# Design review of an antibody Fv against a DUF1447 family protein

The target was a DUF1447 family protein from the Terrabacteria group.

Target sequence: MKVYKLNYQHHKDIVDDNVLTMFVTADNQDEVEAFAKKLHYKIEHLSPLTKKEFEDEKAKDSHYRLEHVDHYLN

Starting design, numbered sequentially along each chain: VH: EVQLQQSGAELARPGASVKLSCKASGYTYTVDIFQWVKQRPGQGLEWIGAIYLNTGDTRYIQNFKGKATLTADKSSSTAYMQLSSLASEDSAVYYCARLVKEIGQPPEEYWGQGTSVTVSS VL: DIVMTQSPASLSMAIGEKVTIRCITSTDEFVLVNWYQQKPGEPPKLLISEEGQRMPGVPSRFSSSGYGTDFVFTIENMLSEDVADYYCLQNSGYPYTFGGGTKLEIK

Predicted starting complex, target first:
Amino acid sequence: MKVYKLNYQHHKDIVDDNVLTMFVTADNQDEVEAFAKKLHYKIEHLSPLTKKEFEDEKAKDSHYRLEHVDHYLN
Amino acid sequence: EVQLQQSGAELARPGASVKLSCKASGYTYTVDIFQWVKQRPGQGLEWIGAIYLNTGDTRYIQNFKGKATLTADKSSSTAYMQLSSLASEDSAVYYCARLVKEIGQPPEEYWGQGTSVTVSS
Amino acid sequence: DIVMTQSPASLSMAIGEKVTIRCITSTDEFVLVNWYQQKPGEPPKLLISEEGQRMPGVPSRFSSSGYGTDFVFTIENMLSEDVADYYCLQNSGYPYTFGGGTKLEIK
Repeated sequence: MKVYKLNYQHHKDIVDDNVLTMFVTADNQDEVEAFAKKLHYKIEHLSPLTKKEFEDEKAKDSHYRLEHVDHYLN
Repeated sequence: EVQLQQSGAELARPGASVKLSCKASGYTYTVDIFQWVKQRPGQGLEWIGAIYLNTGDTRYIQNFKGKATLTADKSSSTAYMQLSSLASEDSAVYYCARLVKEIGQPPEEYWGQGTSVTVSS
Repeated sequence: DIVMTQSPASLSMAIGEKVTIRCITSTDEFVLVNWYQQKPGEPPKLLISEEGQRMPGVPSRFSSSGYGTDFVFTIENMLSEDVADYYCLQNSGYPYTFGGGTKLEIK
């Protein structure tokens, strides 16, 4: 399992250009893309994180969003 | 109020089957997953499998493939586990747990009180 | 399957002492770990979720941390009400797997 940093927008908020960030656990990038498609998210940027990078991201924001692809793609 | 209601104790003979139930409140969630856990007397917890209420999709640990069959009724928010070909090692308490979540919200996890299954000749 | 090796299997602690329980994973990949408490005759209760988040109503003396393959659950200032069995669970990928458990008793 890997952790990805996902920068995205809501499809319904296309007029509102706010880019949101979440972290996603998945086996590969294709799963994250399928997750985003199912939830109607427009992907702005997607990158895998190392364990250290994810720990650094958690330290920056105590209210980060973490999602499990497995919860949605079944 | 009780979030998960499990069916009553089962007494069965070797070779029989039993079907356990786990009924949740009627509200459905975007993520709604029922999990099943076995605990033999004086032993630890053993994960059996999970079923997605919304799709019926299932996952099992290898040891329970062919032993346990998970089903669900979405309209009643009820998960079921059938144990087949019962043997003495199947005597245990079986718990269900429900993981529920809306998009962007923290998950919640609820446990039933367990169902005792006793297999005796 | 990911094996969770939990230690110790049993532990006797005096009131007010620090309790430490460890789970070590069999994989170098990301693992996320839940911690459960189980008292006799009761179902397991989730205390701390995968991100170190205490569930509502869980006292601040309970905490967890993890890095790599090594996950630690801590009770600061043990109380008599903390006597229970404790389990780690990896929920990073199916099948999910429990640690072997730790029986916590008062010395």

Every structure and outcome here was predicted, and none was measured.

## The light-chain loops

Step 1 introduced VL E29D in CDR-L1, and the change seemed to do nothing to predicted binding. VL Glu29 had hydrogen-bonded to the backbone of target Met1, whereas the shorter aspartate only grazed target Met1 and Lys51. A new backbone hydrogen bond between VL Phe30 and target Met1 may have offset the loss. The starting design remained the parent.

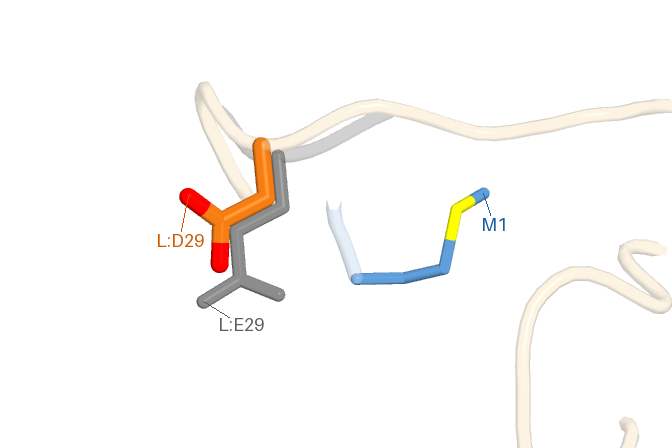
VL E29D is shown beside target Met1, with the old side chain gray, the new one orange and the target residue blue. The close-ups each come from a single predicted structure, whose polar contacts are dashed; the discussion ignores those that don't recur across predictions.

For step 2, VL Y96P in CDR-L3, the predicted change in binding was a large decrease. VL Tyr96 had only brushed target His71, and the variant could not be placed reliably. So light a contact hardly explained the result, and proline may instead have distorted the loop. Tyrosine stayed.

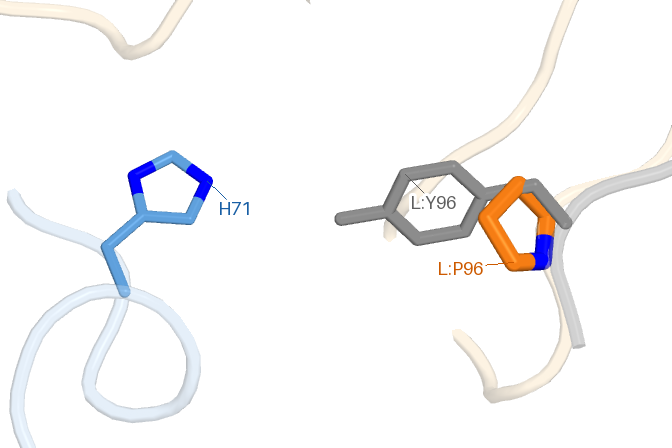
VL Y96P is laid onto the parent's pose near target His71.

## The hydrophobic contacts of both chains

Step 3 paired VH V31Y with VH I103Y, which seemed to hurt modelled binding. In CDR-H1, VH Val31 had rested against target His71 and Tyr72, while VH Ile103 in CDR-H3 had met target Leu39. The variant had no dependable binding geometry and was dropped. Either tyrosine may have been too bulky, but their effects could not be separated.

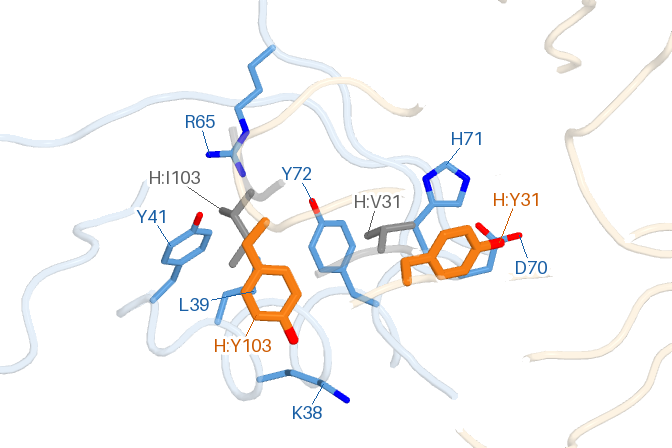
VH V31Y and I103Y appear among target residues including Leu39, Tyr41, His71 and Tyr72.

In step 4, VH T30S and VL F30K together seemed to hurt predicted binding badly. VH Thr30 had only skimmed target Tyr72, but VL Phe30 had covered target Met1, Val3, Lys51 and Phe54. No convincing complex emerged, and neither mutation was kept. Placing a positive charge on a largely hydrophobic patch beside target Lys51 was a plausible cause, though it was not tested alone.

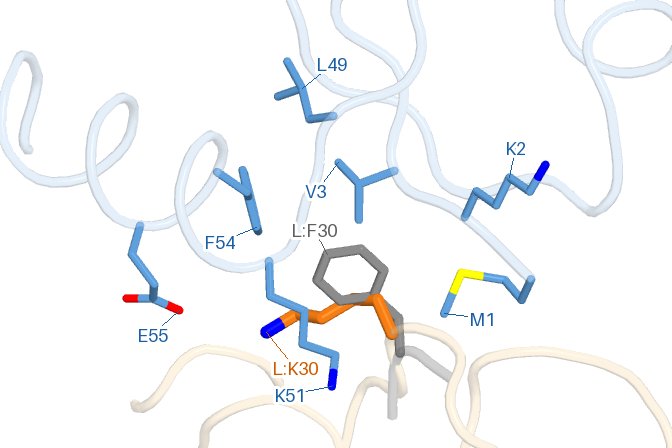
VL F30K is shown with target residues including Met1, Val3, Lys51 and Phe54.

Step 5 combined VH I33H and VH Y52E, and computed binding fell sharply. VH Ile33 had leaned on target His71. VH Tyr52, in CDR-H2, had contacted target His71 and Asn74 and hydrogen-bonded to the backbone of target Asp70. More polar replacements probably suited this packing poorly, although the variant's placement was too uncertain to show how. The parent stood.

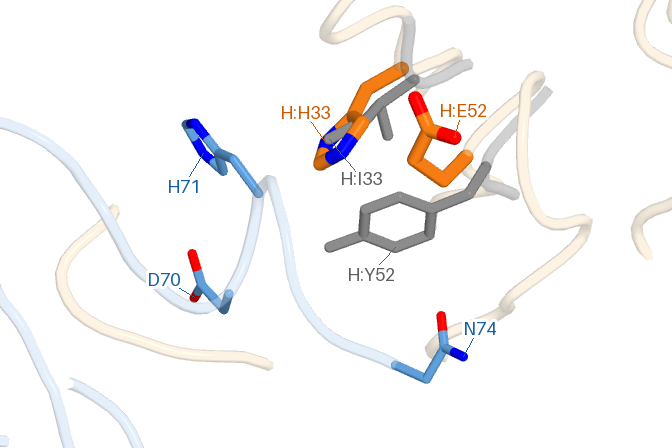
VH I33H and Y52E are drawn with target Asp70, His71 and Asn74.

## CDR-H3 and target Leu39

Step 6 tried VH I103M, which seemed to hurt predicted binding and was discarded. Isoleucine had packed against target Leu39, while the methionine variant gave no trustworthy pose. Both residues are hydrophobic, so the result suggested that shape or flexibility also mattered here.

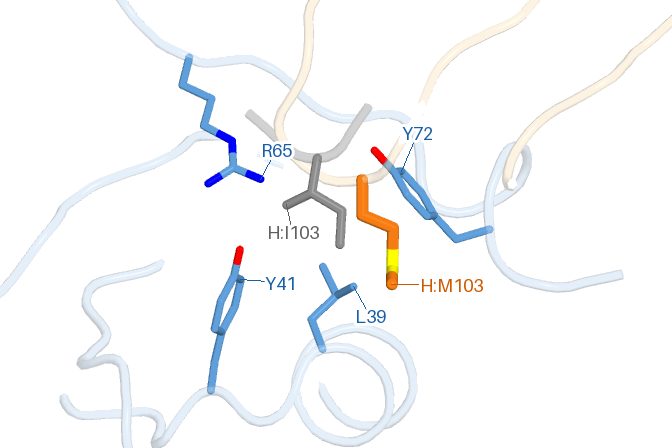
VH I103M is shown near target Leu39, Tyr41, Arg65 and Tyr72.

The VH I103P change in step 7 seemed to help modelled binding. Proline kept the contact with target Leu39 and added one with target Tyr72, while the backbone of neighbouring VH Gly104 gained a hydrogen bond to target Glu67. The compact ring may have held the loop in a useful shape that larger, more mobile residues did not enforce. This variant became the parent.

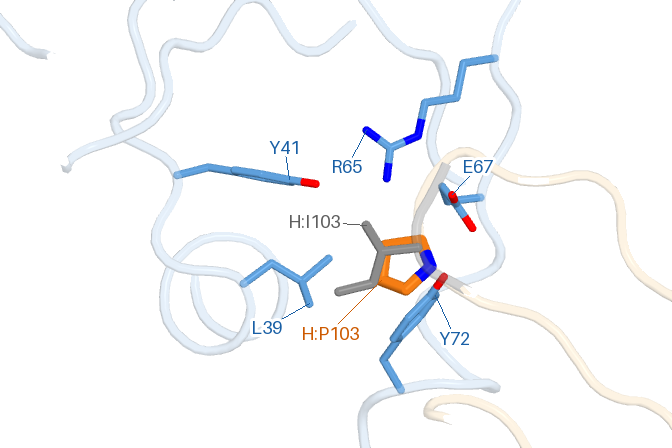
VH I103P appears with target Leu39, Tyr41, Arg65, Glu67 and Tyr72.

## The target stretch from Leu66 to Tyr72

For VH V31S in step 8, the predicted change in binding was a decrease. Like valine, serine touched target His71 and Tyr72, and it added a hydrogen bond to the backbone of that histidine. VL Leu32 also reached target His68, but VH Tyr52 and VH Thr55 lost their packing against target Asn74. The new bond apparently did not repay the lost packing and nonpolar surface, and valine was retained.

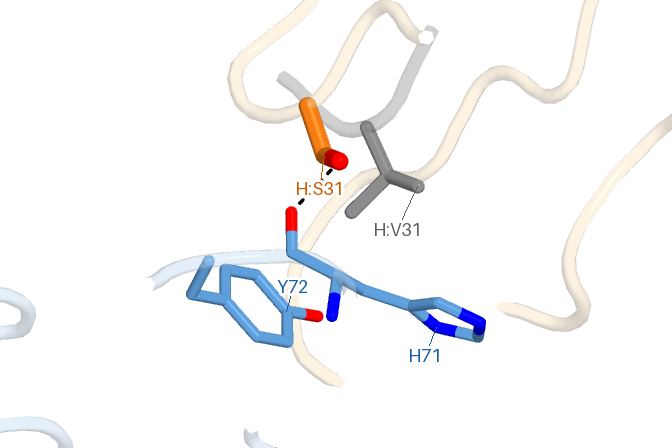
VH V31S is shown beside target His71 and Tyr72.

Step 9 made VL L32D in CDR-L1, which seemed to weaken computed binding. Leucine had lain against target Leu66, whereas aspartate found no lasting contact. A short, charged side chain was probably a poor partner for this hydrophobic spot, and the parent was unchanged.

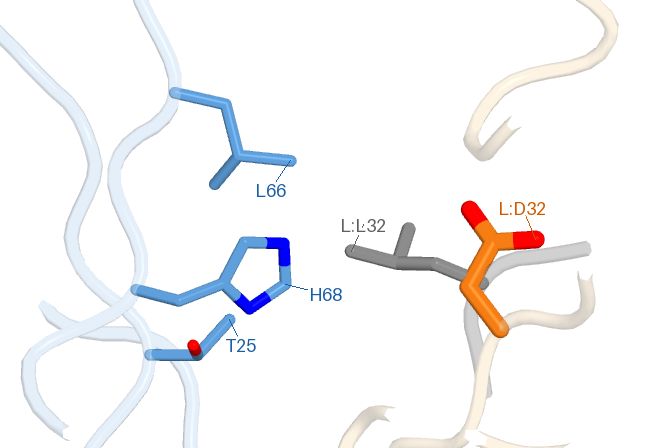
VL L32D is drawn with target Thr25, Leu66 and His68.

The VH K101Y change in step 10 seemed to hurt predicted binding. This CDR-H3 lysine had formed a salt bridge with target Glu67. Tyrosine instead hydrogen-bonded to target His71 and packed against target Tyr72, while VL Glu51 picked up target Lys58. The charge pair was apparently worth more than these additions, and lysine stayed.

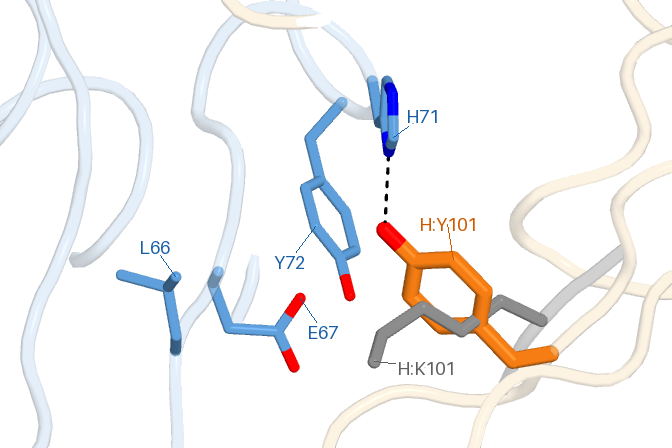
VH K101Y appears with target Leu66, Glu67, His71 and Tyr72.

## CDR-H2 and CDR-L1 at the target's chain ends

Step 11 joined VH T55S with VL F30I, and predicted binding increased. VH Thr55 had packed against and hydrogen-bonded to target Asn74, while serine simply bonded to that residue's backbone. VL Ile30 kept the phenylalanine's contacts with target Val3, Lys51 and Phe54 but gave up target Lys2 and Thr50. Elsewhere, VL Tyr96 gained a hydrogen bond to target His71. The smaller side chains may have let the Fv settle better, though neither could be credited alone. Both passed into the new parent.

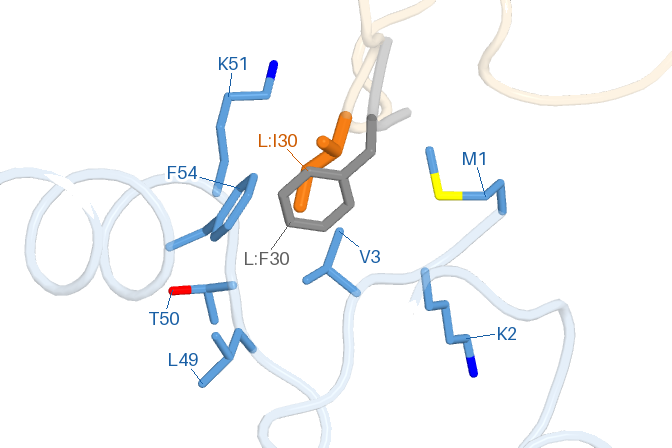
VL F30I is shown among target residues including Val3, Lys51 and Phe54.

Step 12 introduced VL L32W, which seemed to hurt modelled binding severely. Leucine had contacted target Leu66, and tryptophan spread further onto target Val3, Thr25, Phe54 and His68. VH Leu99 and VL Tyr94 also gained contacts. However, VL Asp28 lost its backbone hydrogen bond to target Lys51, VL Ile30 left target Phe54, and VL Glu50 left target Leu66. The large ring probably crowded out its neighbours, and it was not kept.

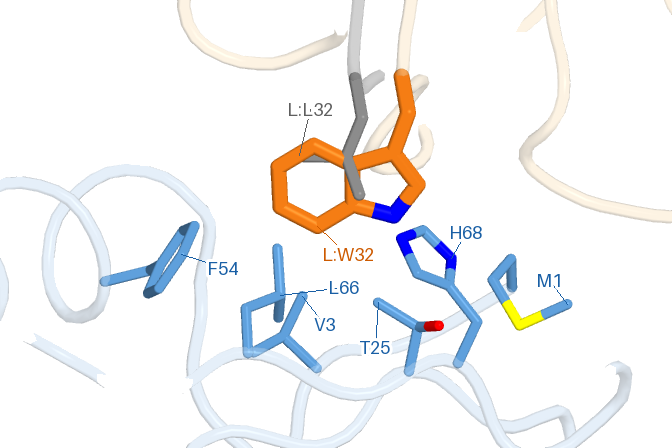
VL L32W is drawn with target Met1, Val3, Thr25, Phe54, Leu66 and His68.

With VH Y52G in step 13, computed binding decreased. Tyrosine had bonded to the backbone of target Asp70 and lain across target Asp70, His71 and Asn74, while glycine made no consistent contact. New packing of VH Leu99 against target His71 and VL Tyr94 against target Asp70 apparently could not replace the ring. The parent kept its tyrosine.

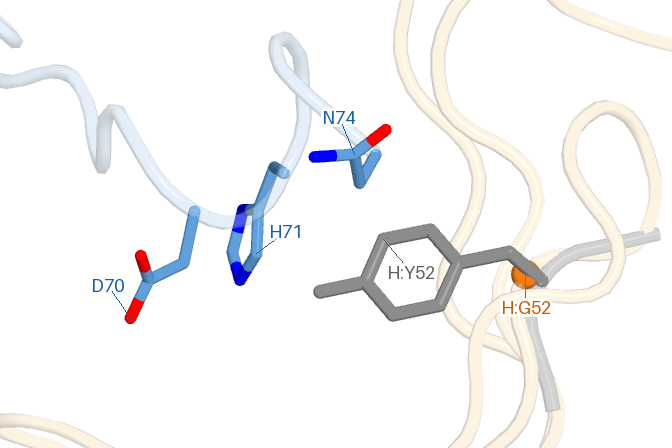
VH Y52G is shown near target Asp70, His71 and Asn74.

Step 14 made VH D57N in CDR-H2, which seemed to help predicted binding. Aspartate had packed against target Asn74 and asparagine only grazed it, so the benefit probably arose nearby. VH Arg59 gained a salt bridge with target Asp70, and VH Tyr52 moved its hydrogen bond from that residue's backbone to its side chain. Farther away, VL Leu32 gained target Phe54 and VL Glu29 lost its bond to target Met1. Removing a negative charge near target Asp70 may have eased repulsion or freed the arginine. The mutation was carried forward.

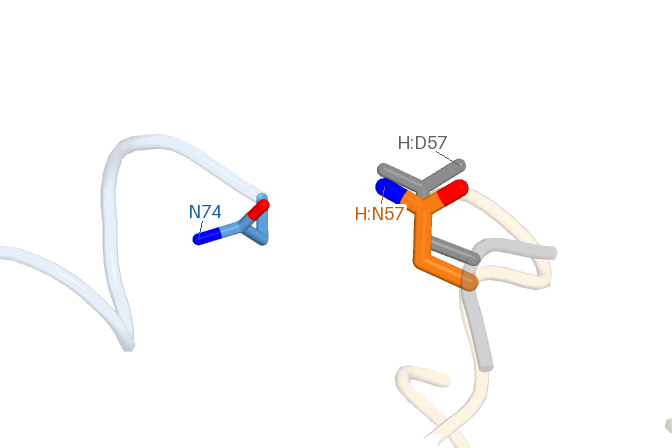
VH D57N appears beside target Asn74.

In step 15, VL E29D and VL Q53I together seemed to make no difference to modelled binding. VL Glu29 had been in marginal contact with target Met1 and Lys51, and aspartate bonded to the latter through its own backbone. In CDR-L2, VL Gln53 had skimmed target Ser62 and His63, while isoleucine held no stable contact. VL Leu32 also lost target Phe54. Small gains and losses may have cancelled, and the parent stood.

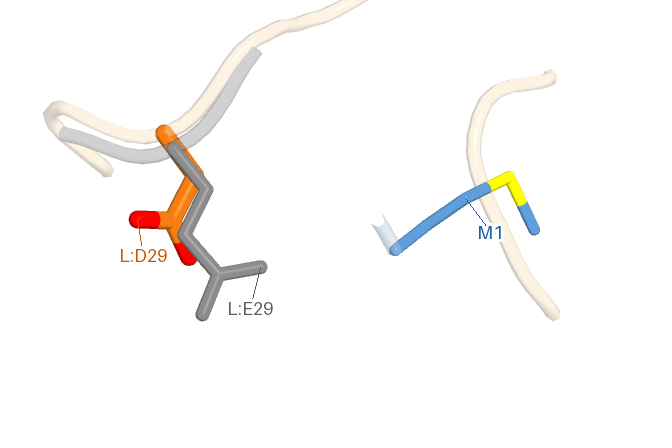
VL E29D is drawn next to target Met1.

For step 16, VH Y52E alone, the predicted change in binding was a large decrease. Glutamate lost the tyrosine's hold on target Asp70 and scarcely reached target His71 and Asn74. The VH Arg59 salt bridge disappeared, as did the contact of VL Leu32 with target Met1, although VL Gln53 gained a bond to the backbone of target Ser62. Repulsion from target Asp70 probably compounded the loss of the ring, which would fit the milder setback with glycine. The mutation was dropped.

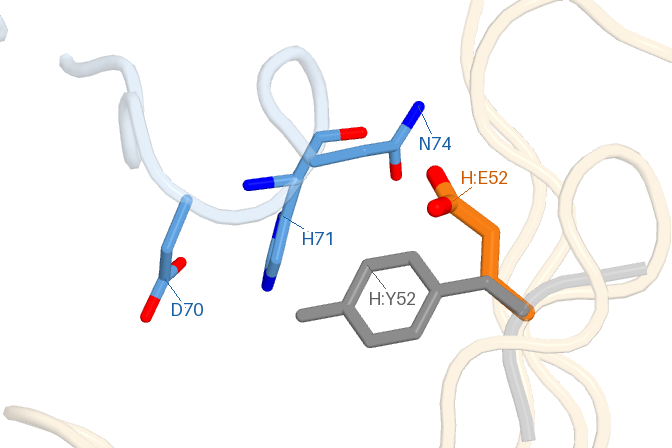
VH Y52E is shown with target Asp70, His71 and Asn74.

## The whole interface

The best design came from step 14 and carried VH T55S, D57N and I103P with VL F30I. Its predicted binding was far better than that of the starting design, though confidence in the modelled interface was only moderate.

Final design: VH: EVQLQQSGAELARPGASVKLSCKASGYTYTVDIFQWVKQRPGQGLEWIGAIYLNSGNTRYIQNFKGKATLTADKSSSTAYMQLSSLASEDSAVYYCARLVKEPGQPPEEYWGQGTSVTVSS VL: DIVMTQSPASLSMAIGEKVTIRCITSTDEIVLVNWYQQKPGEPPKLLISEEGQRMPGVPSRFSSSGYGTDFVFTIENMLSEDVADYYCLQNSGYPYTFGGGTKLEIK

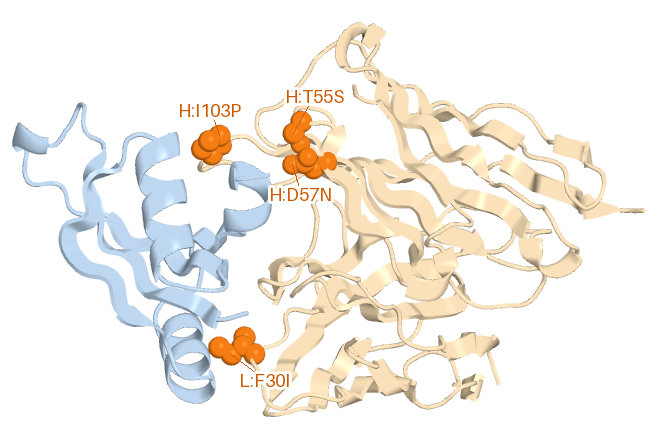
The final complex is shown with the target pale blue, the binder pale orange and the side chains that differ from the start as orange spheres.

On the heavy chain, the predictions favoured an aromatic VH Tyr52 against target Asp70, His71 and Asn74, with a neutral residue at VH 57 and VH Arg59 pairing with target Asp70. They also favoured a small hydrophobic side chain at VH 31 against target His71 and Tyr72, a positive charge at VH 101 for target Glu67, and proline at VH 103 against target Leu39 and Tyr72.

On the light chain, they favoured medium-sized hydrophobic residues at VL 30 and 32 over target Val3, Phe54 and Leu66, although VL Ile30 was tested only alongside VH Ser55. Tyrosine was preferred at VL 96 beside target His71, while VL 29 accepted either acidic residue.

The predictions argued against acidic residues at VH 52 or VL 32, glycine at VH 52, methionine at VH 103 and proline at VL 96. Serine at VH 31, tyrosine at VH 101 and tryptophan at VL 32 were also disfavoured, each having added contacts at the expense of existing ones.